The target was the UPF0235 protein A2X94_16860, from unclassified Bdellovibrionales.

Target sequence: MSADATSAWISEVSGGVIVRILVQPKASRTEVMGPHGEPARLKIRVAAPPVDGAANEELLRFLKKQLKLPISQLVIVRGDSSKMKDVLCSGASLNQVLQALSSGR

Starting nanobody, numbered sequentially along the chain: QVQLVESGGGLVQPGGSLRLSCAASGSDVRRFAPGWYRQAPGEQRESVASMDYYDIIKYADSVKGRFTISRDNAKNTVALQMNSLKPEDTAVYYCHAEIPAGYGAKDYWGQGTQVTVSS

In silico complex, binder last:
Amino acid sequence: MSADATSAWISEVSGGVIVRILVQPKASRTEVMGPHGEPARLKIRVAAPPVDGAANEELLRFLKKQLKLPISQLVIVRGDSSKMKDVLCSGASLNQVLQALSSGR
Amino acid sequence: QVQLVESGGGLVQPGGSLRLSCAASGSDVRRFAPGWYRQAPGEQRESVASMDYYDIIKYADSVKGRFTISRDNAKNTVALQMNSLKPEDTAVYYCHAEIPAGYGAKDYWGQGTQVTVSS
């Protein structure tokens, strides 16, 4: 729990990095809120209605900008119809994703 | 266009071994959640071995300890090593991949390769 809590929302895998996200739709703007829950997921407010297609598109658009990756390298691999979504960042490194999505700098 | 092509099937004696290979084109095998399925005549297609996006591997109980799924990233292939083969392993074996496609995922299947285990 302890070590996993600080890294629970991100995993290195053979294809890149998976980010475990908790989506909060109906936001005024899309933004990272930080780790939330146990086990922790990265909470992201999403400026889209609570319709899965719209929220998924806005989430991926946001991640594309934050990570500076092409959209083809960002895919929802689990939770397509759920607020709990796992996103694969193909070819990304752990540090790249941590730096881009961690708050406070 | 993603394509999956199996090879390595054939006739083998009980207790023998075969190595199936699945060559992928049109996408990187590192992005796959690959699997091997089999179908005997008159049966439903069943999962034999799979690997998820977290690289976690699952096997059907009937093949545990005998079969091994793996990737070869350099050759862009997925393999199934089948040891200690039994007559009940006789089936057409299919390579399968779930491949993320931006706003969703798609399932891809090979054409299958026959494995026959017989005296």

All structures and binding outcomes here were predicted by computer, and none was measured.

## Variant 1: Y54L + D55G

The double substitution Y54L + D55G ranked lower than the starting design. In the binder's CDR2, Tyr54 had rested against the target's Ile18 and Arg78 and hydrogen-bonded to Asp86, while Asp55 had hydrogen-bonded to the side chain and backbone of target Ser14. Leucine and glycine side chains cannot make those bonds, which may explain why the variant could not be placed reliably on the target.

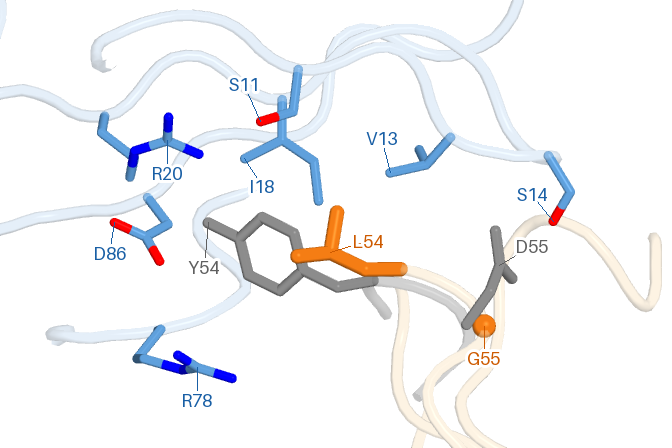
Y54L + D55G overlaid on the earlier pose near target Ser14, Ile18, Arg78 and Asp86, with old side chains gray, new ones orange and target residues blue. These views use one predicted model apiece and draw its polar contacts as dashes; the discussion ignores those that don't recur across predictions.

## Variant 2: R30N + D52L

R30N + D52L also ranked lower. The binder's Arg30, in CDR1, had only brushed the target loop at Ser14 and Gly15, and Asp52, in CDR2, had grazed target Arg78. The variant's position was uncertain. Losing a negative charge near Arg78 may have mattered, but such light contacts explained little.

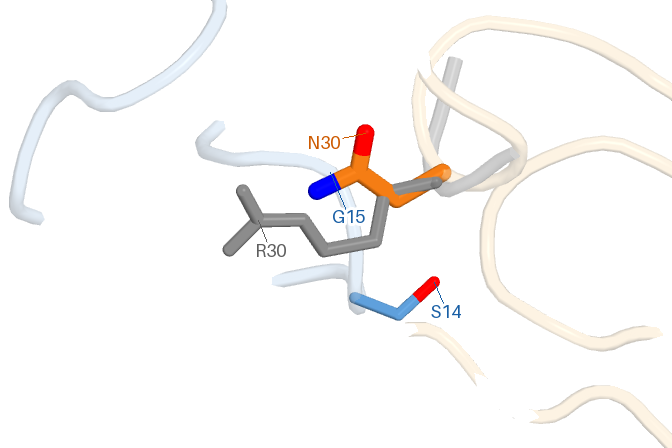
R30N overlaid on the earlier pose, beside target Ser14 and Gly15.

## Variant 3: R31K

With R31K alone, the design ranked lower. Arg31 of CDR1 had lain at the edge of the target's Ser72, Val75 and Ser90, and the lysine variant gave no dependable binding arrangement. Both residues are positive, so arginine's reach or its broader set of hydrogen-bond donors probably mattered beyond charge.

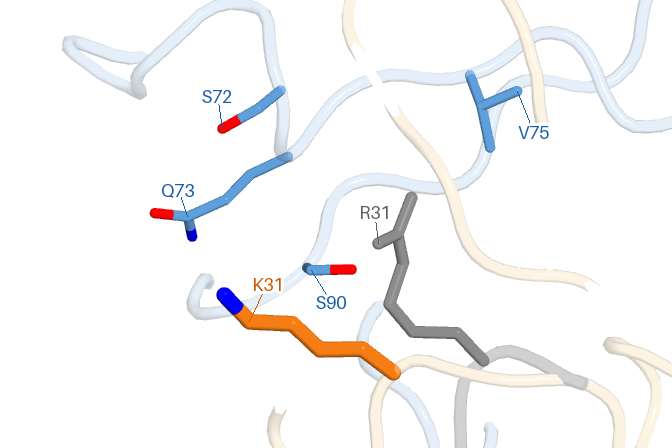
R31K beside target Ser72, Val75 and Ser90.

## Variant 4: Y54K

Y54K ranked below the running best, still the starting design, and its placement was unresolved. In principle, lysine could pair with the target's Asp86. However, it lacks the flat ring that had covered Ile18 and would bring a positive charge near Arg78, so it seemed a poor match for this partly hydrophobic strand surface.

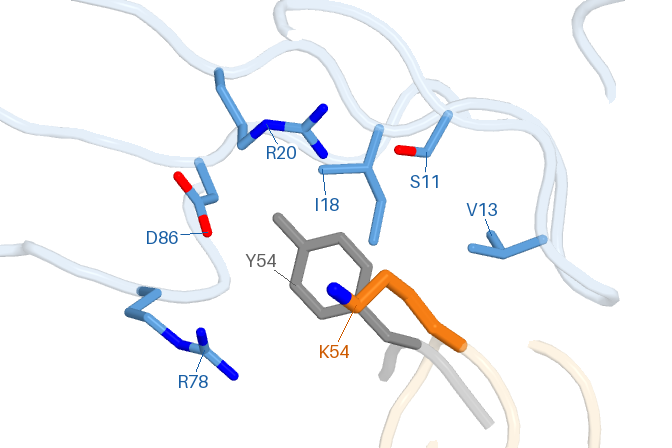
Y54K overlaid on the earlier pose, among target Ile18, Arg78 and Asp86.

## Variant 5: Y54E + Y103D

Combining Y54E + Y103D produced a lower-ranking design. The binder's Tyr103, in CDR3, had leaned on Glu57 and Leu60 of a target helix. The substitutions removed both rings and would have set acids near the target's acidic Asp86 and Glu57. No trustworthy complex emerged, plausibly through repulsion or lost packing at either site.

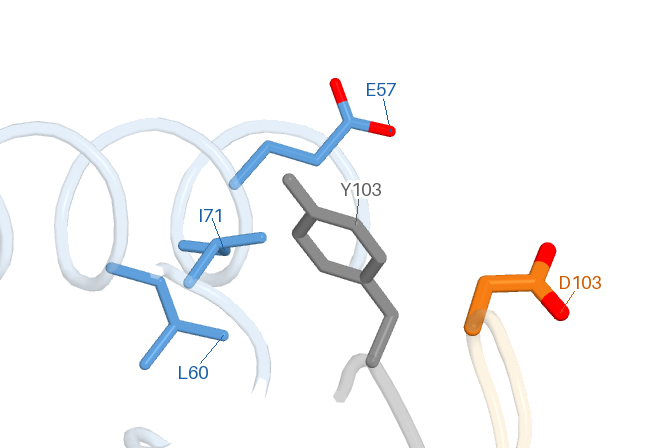
Y103D overlaid on the earlier pose, near target Glu57, Leu60 and Ile71.

## Variant 6: A105P

A105P ranked higher and became the running best. Ala105 of CDR3 had made no lasting contact, whereas proline settled against Val77 on a target strand. Elsewhere, the binder's Tyr54 gained contact with target Ser11. Proline's nonpolar ring suits a valine neighbor, and its restricted backbone may also have held the loop in a useful shape.

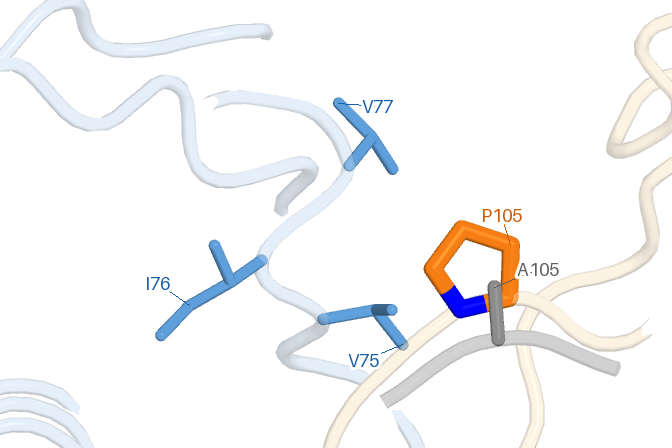
A105P beside target Val75, Ile76 and Val77.

## Variant 7: Y54I

Made on the new running best, Y54I ranked far lower. Tyr54 had been touching the target's Ser11, Ile18 and Arg78 while bonding to Asp86. Isoleucine is hydrophobic but is shorter, branched and without a hydroxyl, and the variant had no well-defined position. Hydrophobicity alone was apparently insufficient here.

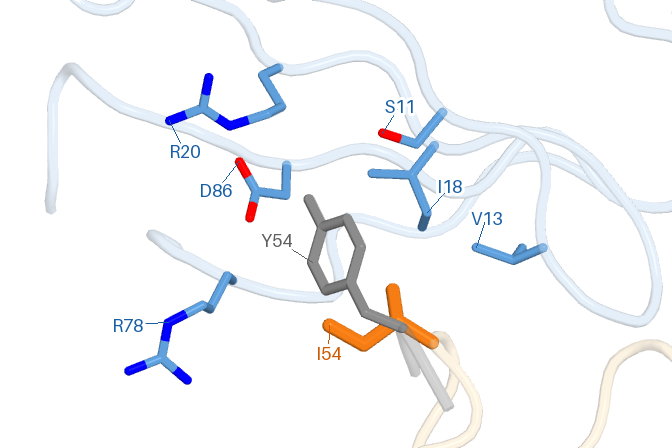
Y54I among target Ser11, Ile18, Arg78 and Asp86.

## Variant 8: D52I + G104P

The pair D52I + G104P fell far lower in the ranking, with no reliable fit to the target. In the running best, the binder's Asp52 formed a salt bridge with target Arg78, which isoleucine cannot do. Gly104 of CDR3 had skimmed target Val75 and Ile76, and proline there may have forced an unsuitable backbone shape. Either change could have been responsible.

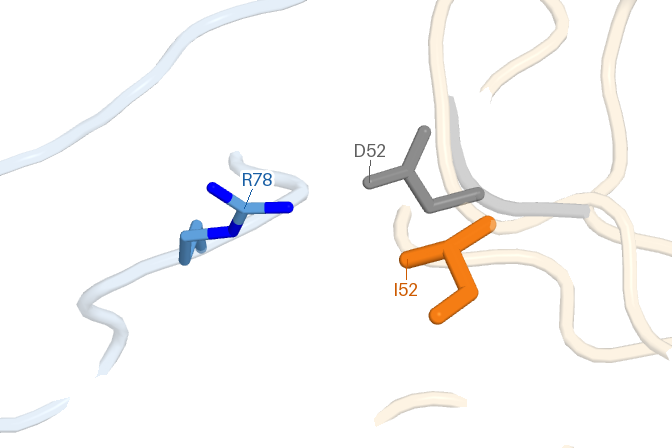
D52I overlaid on the earlier pose, next to target Arg78.

## Variant 9: R31E + P100V

R31E + P100V ranked far lower as well. The binder's Arg31 had hydrogen-bonded to target Ser90, and Pro100 of CDR3 had sat against Val75. The variant's binding geometry was uncertain. Glutamate reversed the charge and removed arginine's donor groups, a plausible cause given the R31K result, although the effect of valine was not separated out.

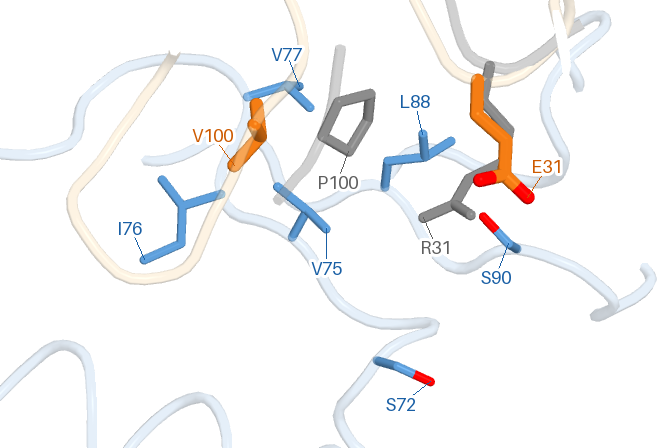
R31E + P100V overlaid on the earlier pose, near target Ser72, Val75 and Ser90.

## Variant 10: Y54R + Y103F

The variant carrying Y54R + Y103F ranked far lower and could not be positioned with confidence. Arginine replaced the ring that had spanned the target's Ser11, Ile18 and Arg78, and would have put like charges close together. Phenylalanine removed only the hydroxyl from Tyr103, which had been in loose contact with target Glu57, Leu60, Ile76 and Asp80. Earlier results made position 54 the likelier cause.

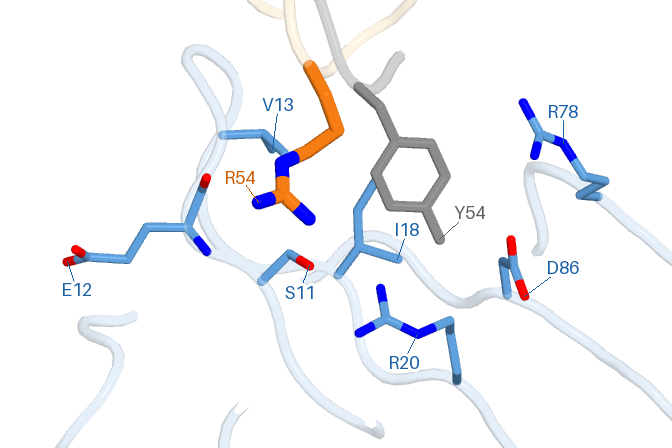
Y54R overlaid on the earlier pose, among target Ser11, Ile18, Arg78 and Asp86.

## Variant 11: P100K

P100K ranked about level with the running best and was not kept. Lysine preserved proline's contact with target Val75 and also reached Val77, presumably through its hydrocarbon stem. The binder's Arg30 gained contact with target Gly15, and Asp55 with Val13 and Ser14, but Tyr54 lost Ser11 and Pro105 lost Val77. These gains and losses seemed to cancel.

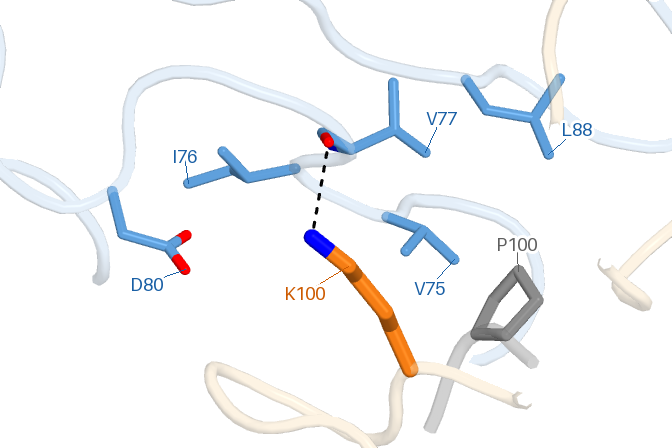
P100K beside target Val75 and Val77.

## Variant 12: Y53F + E98K

Y53F + E98K ranked higher, and both substitutions were carried forward. In CDR2, Phe53 lay against the target's Val77 just as tyrosine had, suggesting that this nonpolar contact needed no hydroxyl. Position 98, in CDR3, had no persistent target contact as either glutamate or lysine. The contacts therefore did not explain the gain, and neither substitution was tested alone.

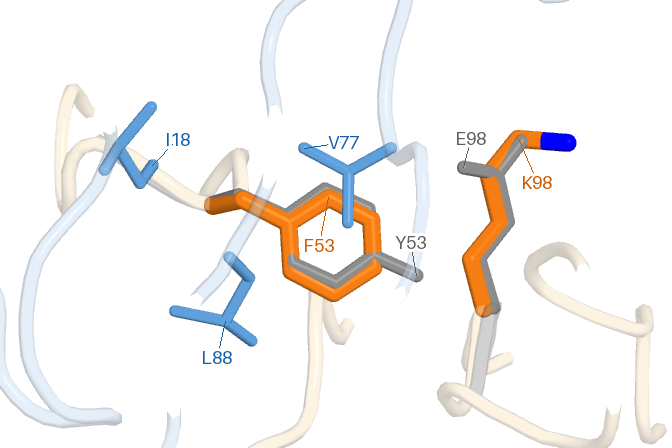
Y53F + E98K, shown with target Ile18, Val77 and Leu88.

## Variant 13: A101S + G104Y

With A101S + G104Y, the design ranked far higher and took over as the running best. Gly104 had only skirted the target's Val75 and Ile76, but Tyr104 pressed against Ile76 and Asp80 and hydrogen-bonded to Asn56. Ser101, also in CDR3, gave up alanine's faint contact with Val75.

The binder's Tyr103 also gained a backbone-to-backbone hydrogen bond with target Ile76 and firmer contact with Glu57, while Arg31 settled onto Ser90. A ring with a polar tip suits a site that mixes nonpolar and polar groups, so Tyr104 was the likelier contributor, although it was not isolated from Ser101.

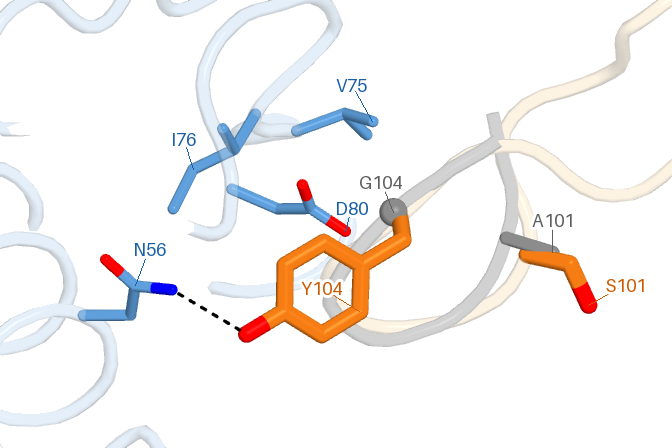
A101S + G104Y, shown with target Asn56, Val75, Ile76 and Asp80.

## Variant 14: S101G + P105A

S101G + P105A ranked lower than the new running best. Neither serine nor glycine at position 101 held a target contact. Pro105 had been lodged against the target's Val75 and Val77, whereas alanine merely grazed Val75 and Ile76, and a new contact between binder Phe53 and target Leu88 did not make up the difference. This agreed with the earlier benefit of proline, though glycine may also have loosened the loop.

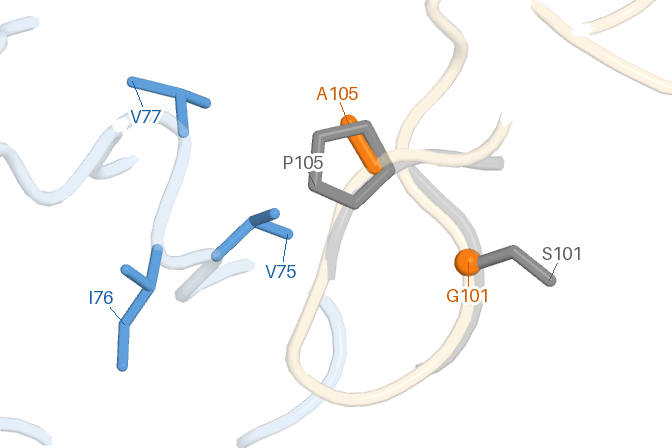
S101G + P105A near target Val75, Ile76 and Val77.

## Variant 15: R30G + D52Y

A far lower ranking followed R30G + D52Y, and the complex was poorly defined. The binder's Arg30 had been hydrogen-bonding through its backbone to target Ser14 and Gly15. Glycine keeps those backbone atoms, but its flexibility may have unsettled them. Tyrosine also put a bulky, neutral ring where Asp52 had lightly touched target Arg78, so the cause remained ambiguous.

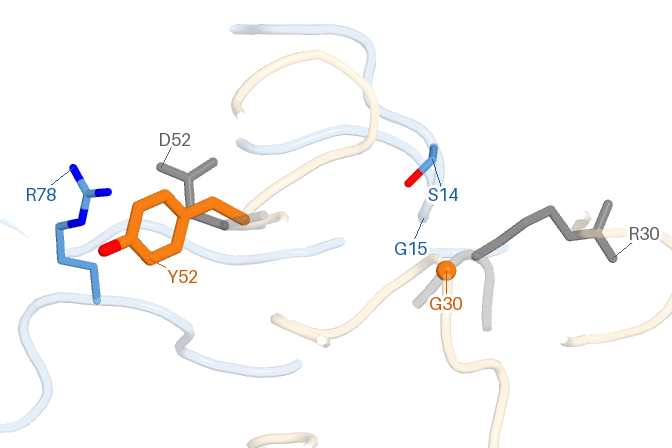
R30G + D52Y overlaid on the earlier pose, near target Ser14, Gly15 and Arg78.

## Variant 16: D55H + Y104G

D55H + Y104G ranked far lower. Histidine replaced the small acid that had fitted against target Ser14 and bonded to its side chain and backbone. Glycine removed the tyrosine that had reached target Asn56, Ile76 and Asp80. With both CDR2 and CDR3 altered, no dependable arrangement was found, and the loss could not be assigned to either site.

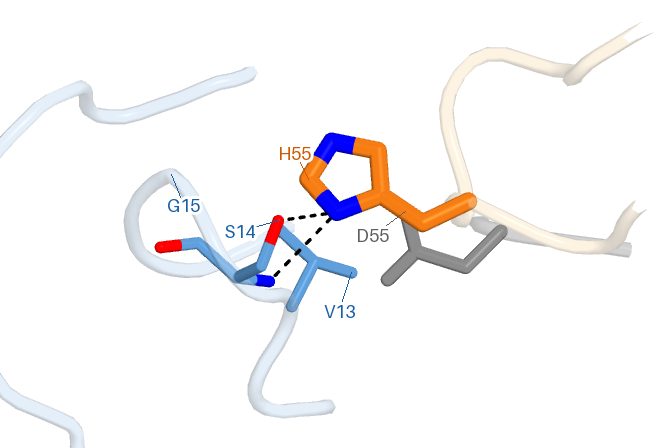
D55H beside target Val13, Ser14 and Gly15.

## Variant 17: Y54L

On its own, Y54L ranked far lower than the running best. Leucine still touched the target's Ile18, but tyrosine's contact with Ser11 and its hydrogen bond to Asp86 were gone. The binder's Asp55 gained a contact with target Val13, which did not compensate. Together with the other replacements at position 54, this suggested that the site favored a long aromatic side chain ending in a hydrogen-bond donor.

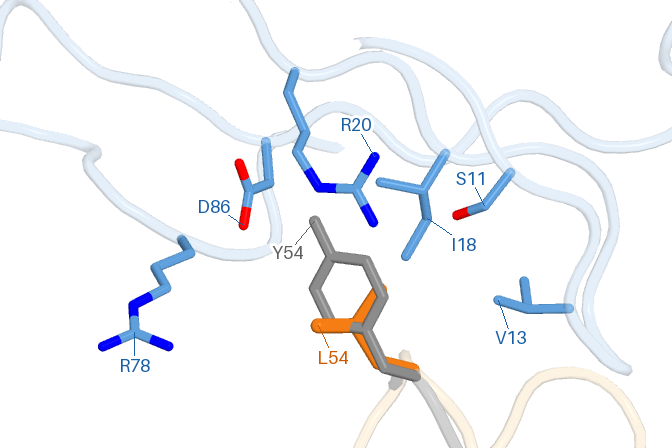
Y54L among target Ser11, Val13, Ile18 and Asp86.

## Variant 18: R31F + Y103F

R31F + Y103F came out lower in the ranking. Phe103 retained tyrosine's contacts with the target's Glu57 and Leu60 and its backbone bond to Ile76. Phe31 touched target Gly15 and Ser90 but lost arginine's hydrogen bonds to Ser90 and the Ser72 backbone. The neighboring Arg30 also lost its backbone bonds to target Ser14 and Gly15, while Phe53 gained contact with Leu88. The losses clustered in CDR1, pointing to R31F without proving it.

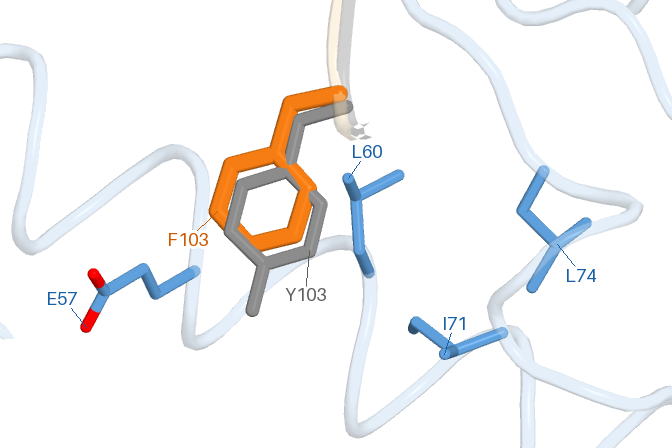
Y103F beside target Glu57, Leu60, Ile71 and Leu74.

## The overall best design

Variant 13 was the overall best, carrying Y53F + E98K + A101S + G104Y + A105P. It ranked far higher than the starting design, and its interface was predicted with confidence.

Final sequence: QVQLVESGGGLVQPGGSLRLSCAASGSDVRRFAPGWYRQAPGEQRESVASMDFYDIIKYADSVKGRFTISRDNAKNTVALQMNSLKPEDTAVYYCHAKIPSGYYPKDYWGQGTQVTVSS

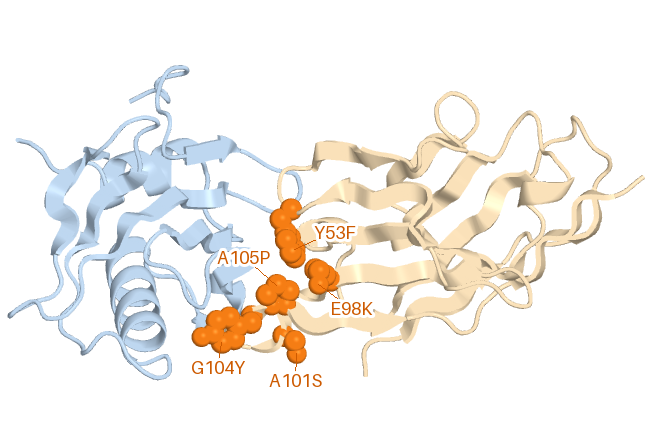
The whole final complex, with the target pale blue, the binder pale orange and side chains that differ from the start as orange spheres.

## What this target wants from a binder

The predictions favored nonpolar cover for the target strand from Val75 to Val77, supplied by the binder's Phe53, Pro100 and Pro105. Proline was preferred to alanine at 105, while position 100 tolerated lysine. Next to these, they favored an aromatic ring at 103 against target Glu57 and Leu60, with its backbone bonded to Ile76, and a tyrosine at 104 reaching Asn56, Ile76 and Asp80. Lys98 and Ser101 arrived in higher-ranking pairs but had no demonstrated role of their own.

The clearest predicted requirement was the binder's Tyr54, whose ring covered target Ser11 and Ile18 and whose hydroxyl could bond to Asp86. Arginine was favored at 31 for hydrogen bonds to target Ser72 and Ser90. The target's Ser14 and Gly15 loop was held by polar groups, with Asp55 and framework Arg71 bonding to Ser14 and the Arg30 backbone to both residues.

The predictions argued against aliphatic or charged side chains at 54 and against replacing Arg31, even with lysine. Changes to Arg30, Asp52 or Asp55, an acid at 103 and proline at 104 also looked risky, although each was tried only alongside another substitution.